A patch rich in lysine, arginine and asparagine is a demanding place to land an antibody. Its flexible, polar side chains are already well served by water, so a binder must replace that water with well-placed charges and hydrogen bonds while finding some nonpolar surface to rest against. That is the problem at this site on a DUF5626 family protein, whose sequence here may be just one domain.

Target: MNYTTGSTMYLPYGSYTRKVTGTSIAVSMGFTAKTYVSKNTANTKITSATNPWGQAWLGSLDTPTLSRPSKKSAKVTSQFTNNVASTTVWVKGTIVENHKLVTTYFL

Starting antibody Fv: VH: EVQLVESGGGLVQPGGSLRLSCAASGFTSSDGLMHWVRQAPGKGLEWVASISPEDGKTYYADSVKGRFTISADTSKNTAYLQMNSLRAEDTAVYYCARDDDDEGIGLAYWGQGTLVTVSS VL: DIQMTQSPSSLSASVGDRVTITCRASQSINNELAWYQQKPGKAPKLLIYSASTLKSGVPSRFSGSRSGTDFTLTISSLQPEDFATYYCQQYYDNPYTFGQGTKVEIK

Co-folded model of the target and the binder:
């Protein structure tokens, strides 16, 4: 599946709240993630995902839903519908390399 | 409902072997770090081993290194503890435990424990 | 290995008393400390993680604090169900280690 790589945020040790956002011409979507980064990398994880949101300019979005593909990732998903088609859109935040929160999306 | 269930405890002679299982159900993610913690009769808690199912990395207390092996089968949501060369001091209740997917690292979930007795 | 020295080993208290248990780490563990309660014949129960964060569902009379490598569990007004053994645990580095426990008994 093709997707876009968005922002990469540095994560210091400890707990932080981060906004995960993806934007295209037609759709913006996001959510709030709480992250915990440990020196013991096995303990690094996303500790919550909340406040999903979405906005569409040339169509509509179903209610965005949150999911947890892994302990180090969280994803908001919705169905975008316009007068031509309906397609699944999503934004995902993933902790990689212990200190990076990488946003990827398909909008 | 979230649940951890240990099995495989029993009576074994010194030098013997035993395999413990910890079946997990109801968790949001299958890649949470799984732990074994033991408690000798009348004693405190001792961490034994952990496994990260995500990358397969394993961690052991010095007291069990070389004798115990932790493993996981993510398709069955089950962790295992293979205990070899058992000694009297390994006699304990063995708990499996893990964190809550939507909280910090603390061990929020524990099984009921399974008793291992090493005695001749 | 990081040693966790817990004190006192036991204490006697009455319902309504304020109870304080301390745990000292042999080196810096940042806030990577948890507190557990254990009753006879039962598995331990998580009370506090990250030194001071109360696990959801745990009564607010429990609190945790940190000063350097010294960690404190406080029960503001002891209840009958709080007579138990309490353990601290560091999860900063492997091997994870527990304090030896503090038994809280009825005076």
């Amino acid at each position: 599946m093709n997707y876009t790589t968005g922002s990469t945020m540095y994560l210091p040790y400890g707990s932080y709240t981060r906004k995960v956002t993806g934007t295209s011409i037609a759709v913006s979507m996001g959510f709030t993630a709480k992250t915990y980064v440990s020196k013991n990398t096995a303990n690094t994880k996303i500790t919550s995902a909340t406040n999903p949101w979405g906005q569409a300019w040339l169509g509509s979005l179903d209610t965005p839903t949150l999911s947890r593909p892994s302990k180090k990732s969280a994803k908001v998903t919705s169905q975008f519908t316009n007068n031509v088609a309906s397609t699944t859109v999503w934004v995902k935040g993933t902790i990689v390399e212990n200190h990076k929160l990488v946003t990827t999306y398909f909008l | 409902e979230v649940q951890l269930v240990e099995s495989g405890g029993g009576l074994v002679q010194p030098g013997g072997s035993l395999r413990l299982s910890c079946a997990a159900s109801g968790f949001t993610s299958s890649d949470g770090l799984m732990h074994w913690v033991r408690q000798a009769p009348g004693k405190g808690l001792e961490w034994v081993a952990s496994i990260s199912p995500e990358d397969g990395k394993t961690y052991y207390a010095d007291s069990v290194k070389g004798r115990f092996t932790i493993s996981a089968d993510t398709s069955k949501n089950t962790a295992y503890l293979q205990m070899n060369s058992l000694r009297a001091e390994d006699t304990a209740v063995y708990y499996c435990a893990r964190d809550d997917d939507d909280e910090g690292i603390g061990l929020a979930y524990w099984g009921q424990g399974t008793l291992v007795t090493v005695s001749s | 290995d990081i040693q966790m020295t817990q004190s006192p080993s036991s204490l006697s208290a009455s319902v309504g008393d304020r109870v304080t248990i301390t745990c000292r780490a042999s080196q810096s563990i940042n806030n990577e400390l948890a507190w557990y309660q254990q009753k006879p014949g039962k598995a331990p129960k998580l009370l506090i993680y990250s030194a001071s964060t109360l696990k959801s569902g745990v009564p607010s009379r429990f609190s945790g604090s940190r000063s350097g490598t010294d960690f404190t569990l406080t029960i503001s007004s002891l209840q009958p169900e709080d007579f138990a053994t309490y353990y601290c645990q560091q999860y900063y580095d492997n091997p994870y280690t527990f304090g030896q426990g503090t038994k809280v008994e009825i005076k």

No experiment informs what follows: structures and binding effects alike are computational predictions. HC and LC mark the antibody's heavy and light chains, each numbered sequentially. Every mutant is built on the running best and compared with it.

## HC 33 and LC 91

The first mutant combines HC L33→K in CDR-H1 with LC Y91→Q in CDR-L3. The leucine rests against target A42, and the tyrosine's backbone hydrogen-bonds to target N43. The predicted effect is strongly negative, and the starting design stays the running best. No reliable binding pose emerges, so the damage cannot be traced to either change.

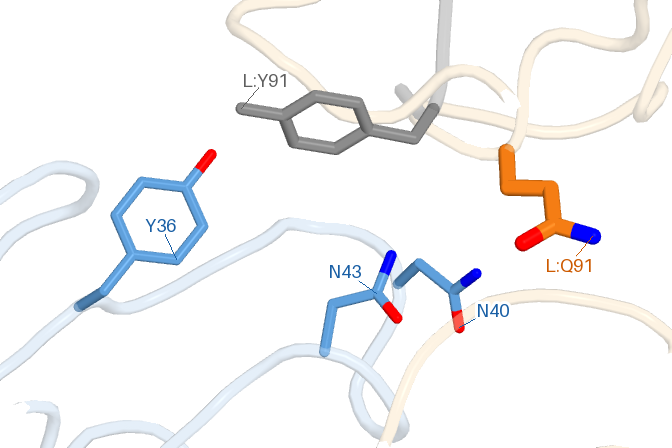
LC Y91→Q near target Y36, N40 and N43, with the old side chain gray, the new one orange and the target blue. Throughout, dashed lines are the polar contacts of just the one model drawn; the text follows the consensus of the predictions, so the two can differ.

## LC 91 and 94

LC Y91→Q returns alongside LC N94→Y, which replaces a residue that only grazes target N40. The modelled interface deteriorates sharply, again leaving the pose uncertain. Suspicion falls on the shared Y91→Q, although each partner change could be harmful too.

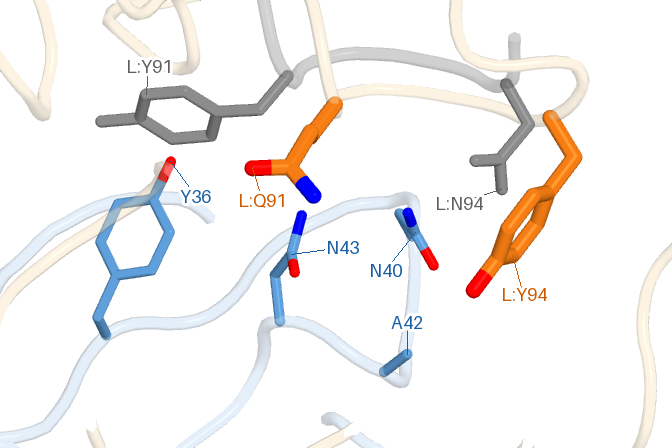
LC Y91→Q and N94→Y beside target Y36, N40, A42 and N43.

## HC 54 and LC 91

HC E54→Q neutralizes a CDR-H2 residue that forms a salt bridge with target K72, while LC Y91→I puts a branched side chain at the N43 contact. This mutant is far inferior by the score and has no dependable pose. The ring of Y91 may help position its backbone, but it is never replaced alone.

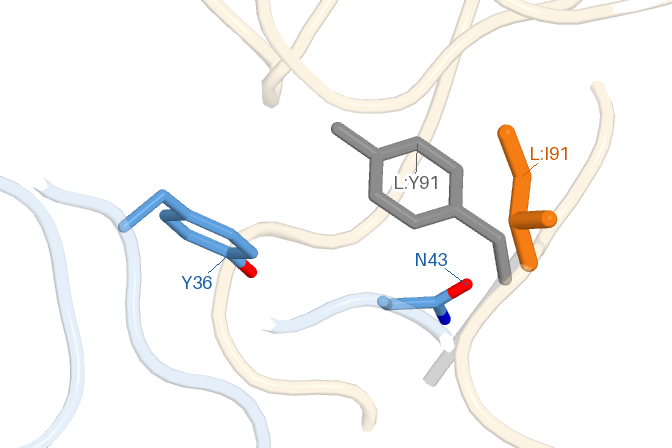
LC Y91→I with target Y36 and N43.

## HC 59 and LC 92

HC Y59→S removes a CDR-H2 ring lying against target A42, and LC Y92→D replaces one that brushes target K39 and N40. The pair is expected to hurt. Serine makes no lasting contact and the aspartate stays as peripheral as its predecessor, so packing seems to be lost with no salt bridge in return.

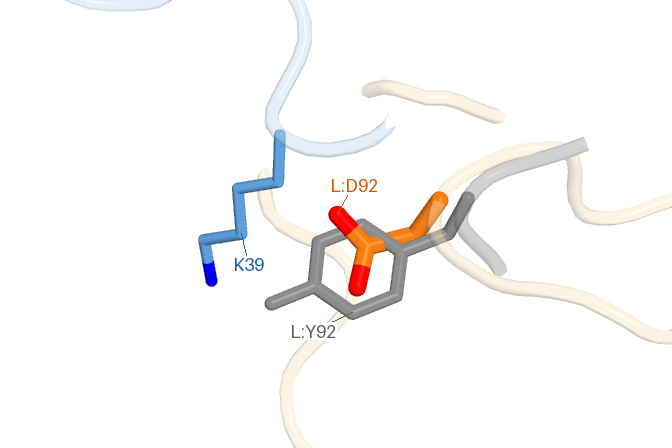
LC Y92→D near target K39.

## HC 105 and LC 32

Here come HC I105→S and LC E32→S. The CDR-H3 isoleucine nestles against target Y36, N43 and K45; the CDR-L1 glutamate leans on Y36 and hydrogen-bonds to it and to target S38. The combination is predicted to be severely damaging. The pose is unresolved, plausibly because both serines are too short to reach the surface around Y36.

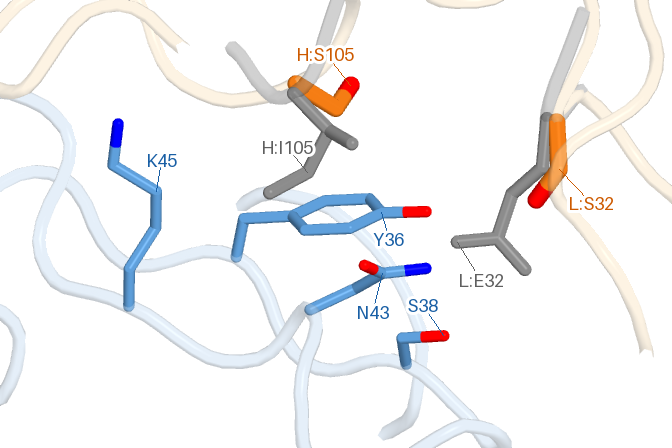
LC E32→S and HC I105→S, overlaid on the earlier pose, with target Y36, S38, N43 and K45.

## LC 32 and 92

LC E32→V alters that same partner of target Y36 and S38, and LC Y92→H alters the light touch on K39 and N40. The predicted effect is heavily negative, with no trustworthy pose. Valine cannot make the glutamate's hydrogen bonds, though histidine may share the blame.

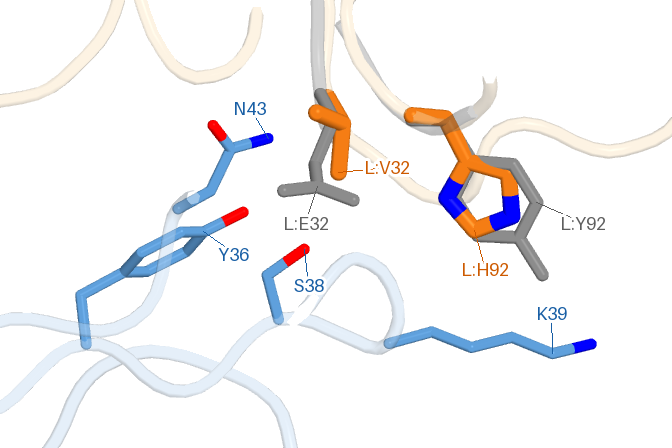
LC E32→V and Y92→H, overlaid on the earlier pose, near target Y36, S38, K39 and N43.

## HC 28 and 31

HC T28→L and D31→N both lie in CDR-H1. T28 skims target R68, while D31 sits against target S70 and K71 and hydrogen-bonds to the K71 backbone. Together they are expected to hurt badly. No convincing pose remains; losing an acid beside a lysine is one possible cause, and the bulkier leucine another.

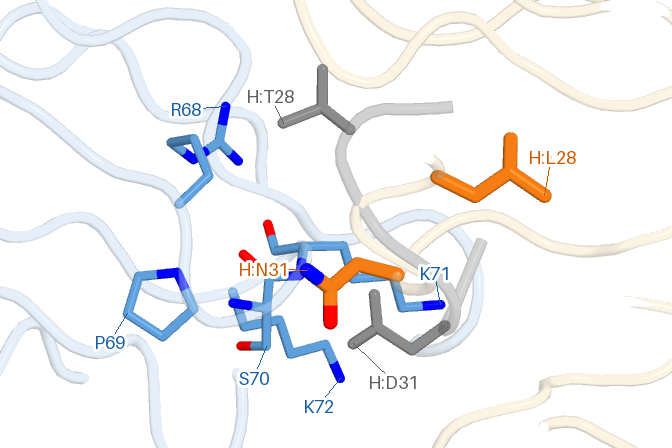
HC T28→L and D31→N, overlaid on the earlier pose, along target R68 to K72.

## LC 32 alone

LC E32→Y offers an aromatic ring in place of the carboxylate bonded to target Y36 and S38. The modelled interface deteriorates drastically, and the antibody finds no clear placement. This isolated change, consistent with the serine and valine mutants, suggests that the spot needs glutamate's particular reach and hydrogen-bond acceptors.

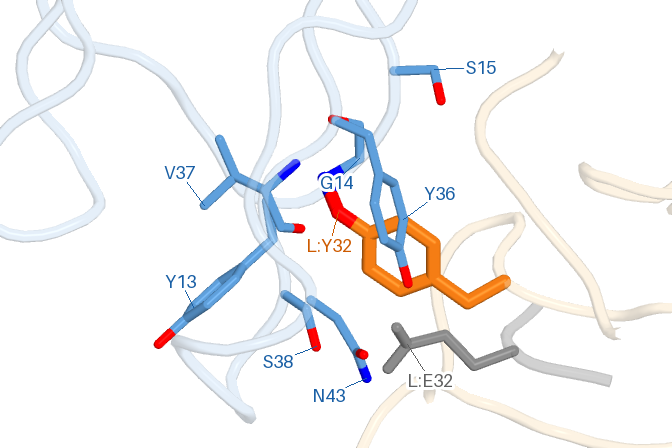
LC E32→Y among target residues including Y13, Y36, S38 and N43.

## HC 59 alone

HC Y59→L swaps the ring on target A42 for an aliphatic side chain. It is greatly inferior by the score, with no credible pose. Greasiness alone apparently cannot replace tyrosine, but the contacts do not explain why leucine fares worse than the mutant carrying serine.

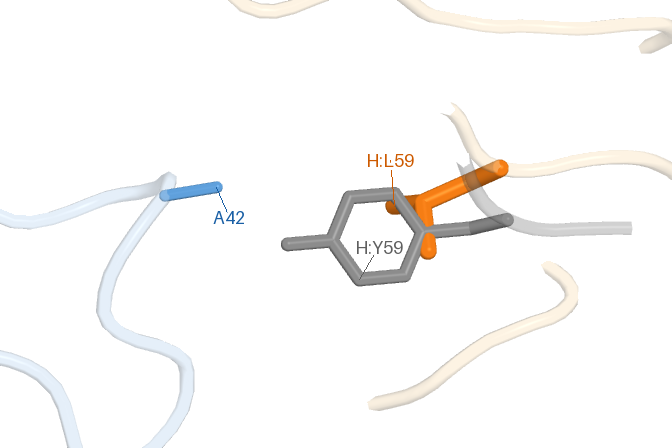
HC Y59→L next to target A42.

## HC 103 and 108

HC E103→G and A108→D are both in CDR-H3. The backbone of E103 hydrogen-bonds to target K45, and A108 has no persistent contact. The predicted effect is negative. Glycine keeps the bond and aspartate stays clear of the target, but HC I105 loses its packing against target N43, hinting that the loop has shifted.

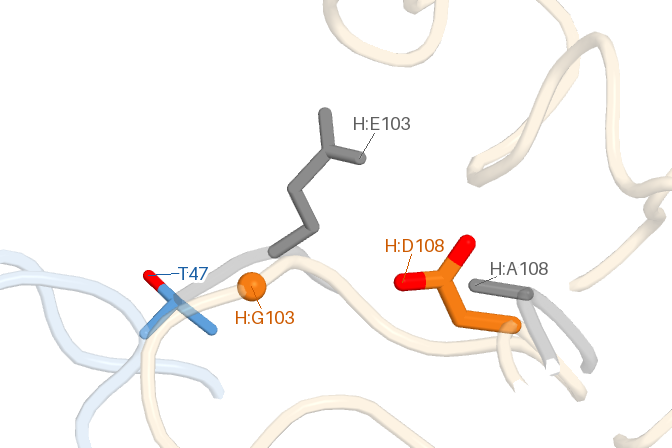
HC E103→G and A108→D with target T47.

## HC 100 and 101

HC D100→Y and D101→Q replace CDR-H3 acids whose backbones hydrogen-bond to target K45 and R68, respectively. The pair is predicted to be very damaging and yields no reliable pose. Even where the backbone makes the contact, side chains may set loop shape or supply useful charge.

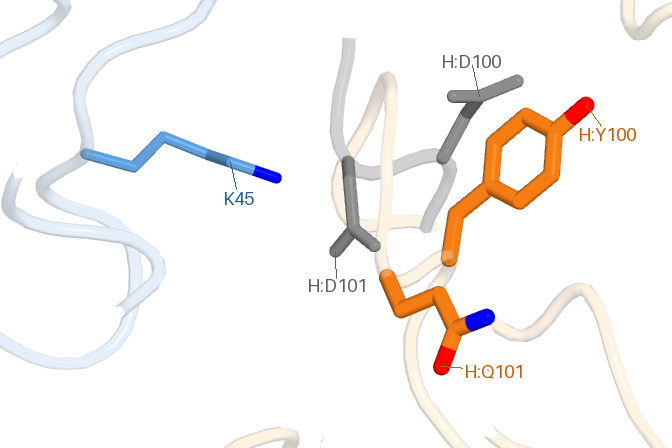
HC D100→Y and D101→Q near target K45.

## HC 101, reversed charge

HC D101→R makes the backbone partner of target R68 positive. This is expected to hurt. Arginine bonds to the R68 backbone and lies along target S70 and K71. Elsewhere, LC D93 gains a salt bridge to target K39, and HC D31 gains a backbone bond to K71 but leaves S70. The new positive charge sits close to R68, and repulsion may outweigh the gains.

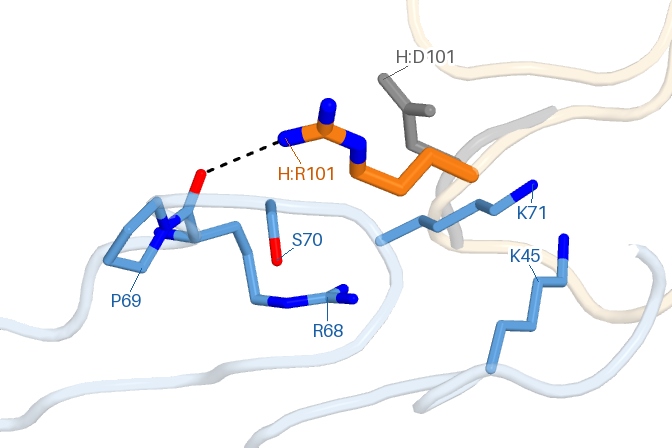
HC D101→R with target K45 and R68 to K71.

## HC 29 and 102

HC S29→T adds a methyl group to a CDR-H1 residue that hardly reaches target K71, and HC D102→N neutralizes a salt bridge to target R68. The modelled interface improves, and both changes enter the running best. Threonine now rests on target R68 and S70, while asparagine holds R68 by a hydrogen bond. Extra packing may pay for the lost charge, though neither change is tested separately.

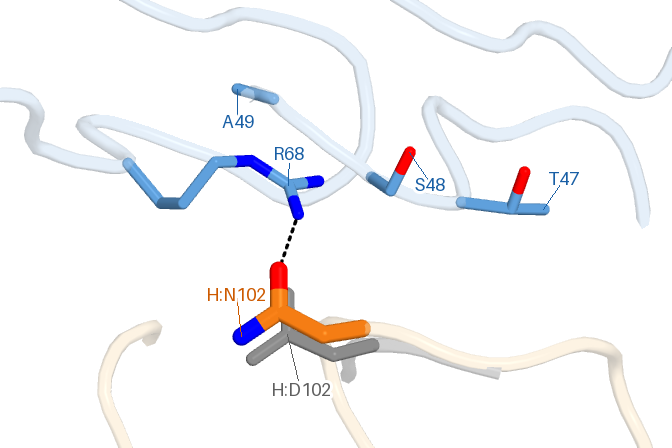
HC D102→N beside target T47, S48, A49 and R68.

## HC 101, neutral amide

HC D101→N keeps the size of the residue whose backbone bonds to target R68 but removes its charge. The result is far inferior by the score. That bond disappears and asparagine merely brushes target K45, I46, R68 and K71, although HC G104 gains a backbone bond to K45. Every replacement at 101 fits a preference for an acid, but charge alone cannot explain why this one costs more than arginine did on the earlier background.

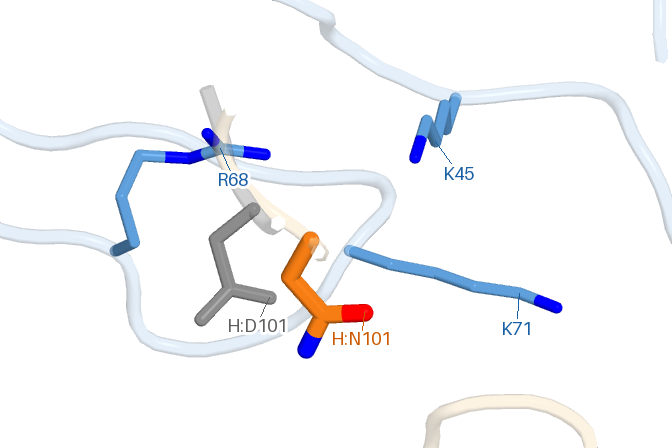
HC D101→N among target K45, R68 and K71.

## HC 52 alone

HC S52→G strips the side chain from a CDR-H2 residue in faint contact with target K71. It is predicted to be damaging. Glycine makes no stable contact, and HC E54 loses its salt bridge to target K72, perhaps because the loop loosens.

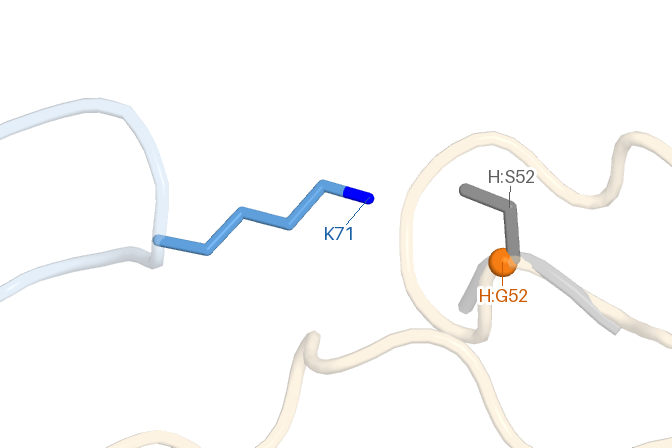
HC S52→G near target K71.

## HC 33 alone

HC L33→Q puts an amide where leucine rests on target A42. The predicted effect is positive, so glutamine joins the running best. It preserves the packing and adds hydrogen bonds to the A42 backbone and to target N43, apparently satisfying polar groups that leucine could only cover.

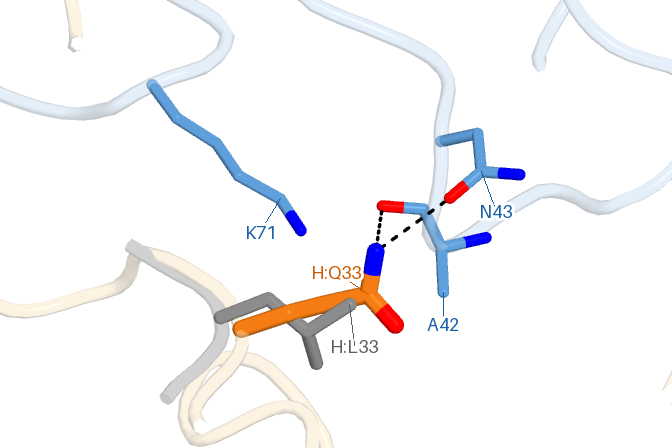
HC L33→Q with target A42, N43 and K71.

## HC 52 and LC 94

HC S52→D replaces a serine now grazing target A42 and K71, and LC N94→T replaces the asparagine at the edge of target N40. The mutant is superior by the score, and both changes are kept. Aspartate forms a salt bridge to K71 as HC E54 gives one up, while threonine has no regular contact. LC E32 gains a hydrogen bond to target N43, and the LC Y92 backbone gains one to N40. Better charge placement is a plausible reason, but either change could contribute.

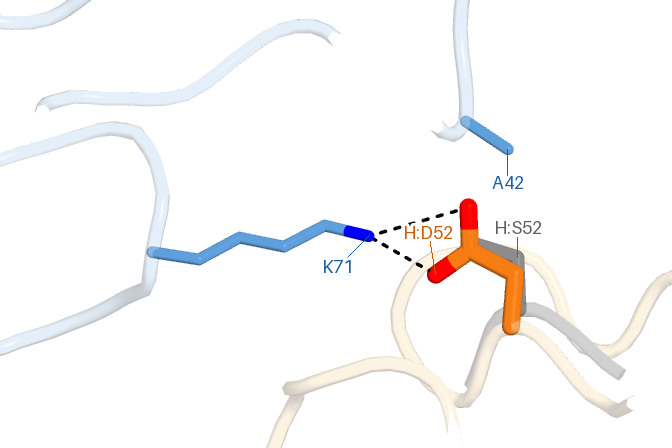
HC S52→D beside target A42 and K71.

## What this target wants

The best design overall carries HC S29→T, L33→Q, S52→D and D102→N, plus LC N94→T. It is predicted to be far superior to the start, with a confidently modelled interface.

Final Fv: VH: EVQLVESGGGLVQPGGSLRLSCAASGFTTSDGQMHWVRQAPGKGLEWVASIDPEDGKTYYADSVKGRFTISADTSKNTAYLQMNSLRAEDTAVYYCARDDDNEGIGLAYWGQGTLVTVSS VL: DIQMTQSPSSLSASVGDRVTITCRASQSINNELAWYQQKPGKAPKLLIYSASTLKSGVPSRFSGSRSGTDFTLTISSLQPEDFATYYCQQYYDTPYTFGQGTKVEIK

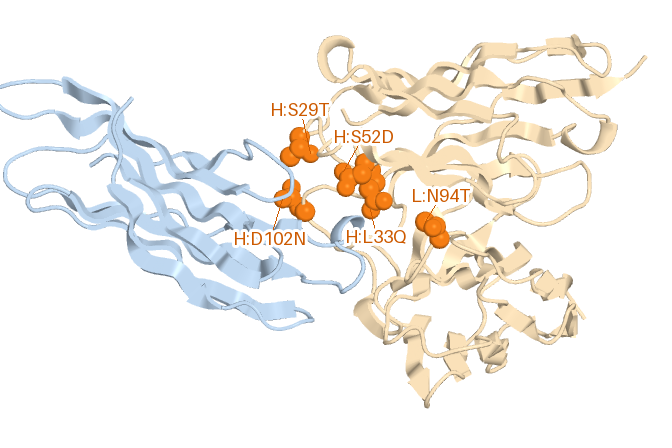
The final complex, with the target pale blue, the binder pale orange and the changed side chains as orange spheres.

The predictions favor acids at specific places along the target's basic residues: HC D52 for K71, E54 for K72, D99 for K45, D31 by S70 and K71, and D101 by R68. HC 102 can be neutral, at least when paired with T29 packing against target R68 and S70.

Around target Y36 to N43, they favor side chains that both pack and hydrogen-bond, notably LC E32 and HC Q33. LC Y91, Y92 and Y96 add bonds to target N40 and N43, and HC I105 supplies nonpolar contact with N43 and K45, although the evidence for keeping Y91, Y92 and I105 comes only from paired changes.

The clearest things to avoid, by these predictions, are a neutral or positive residue at HC 101, an aromatic at LC 32, leucine for tyrosine at HC 59 and glycine at HC 52.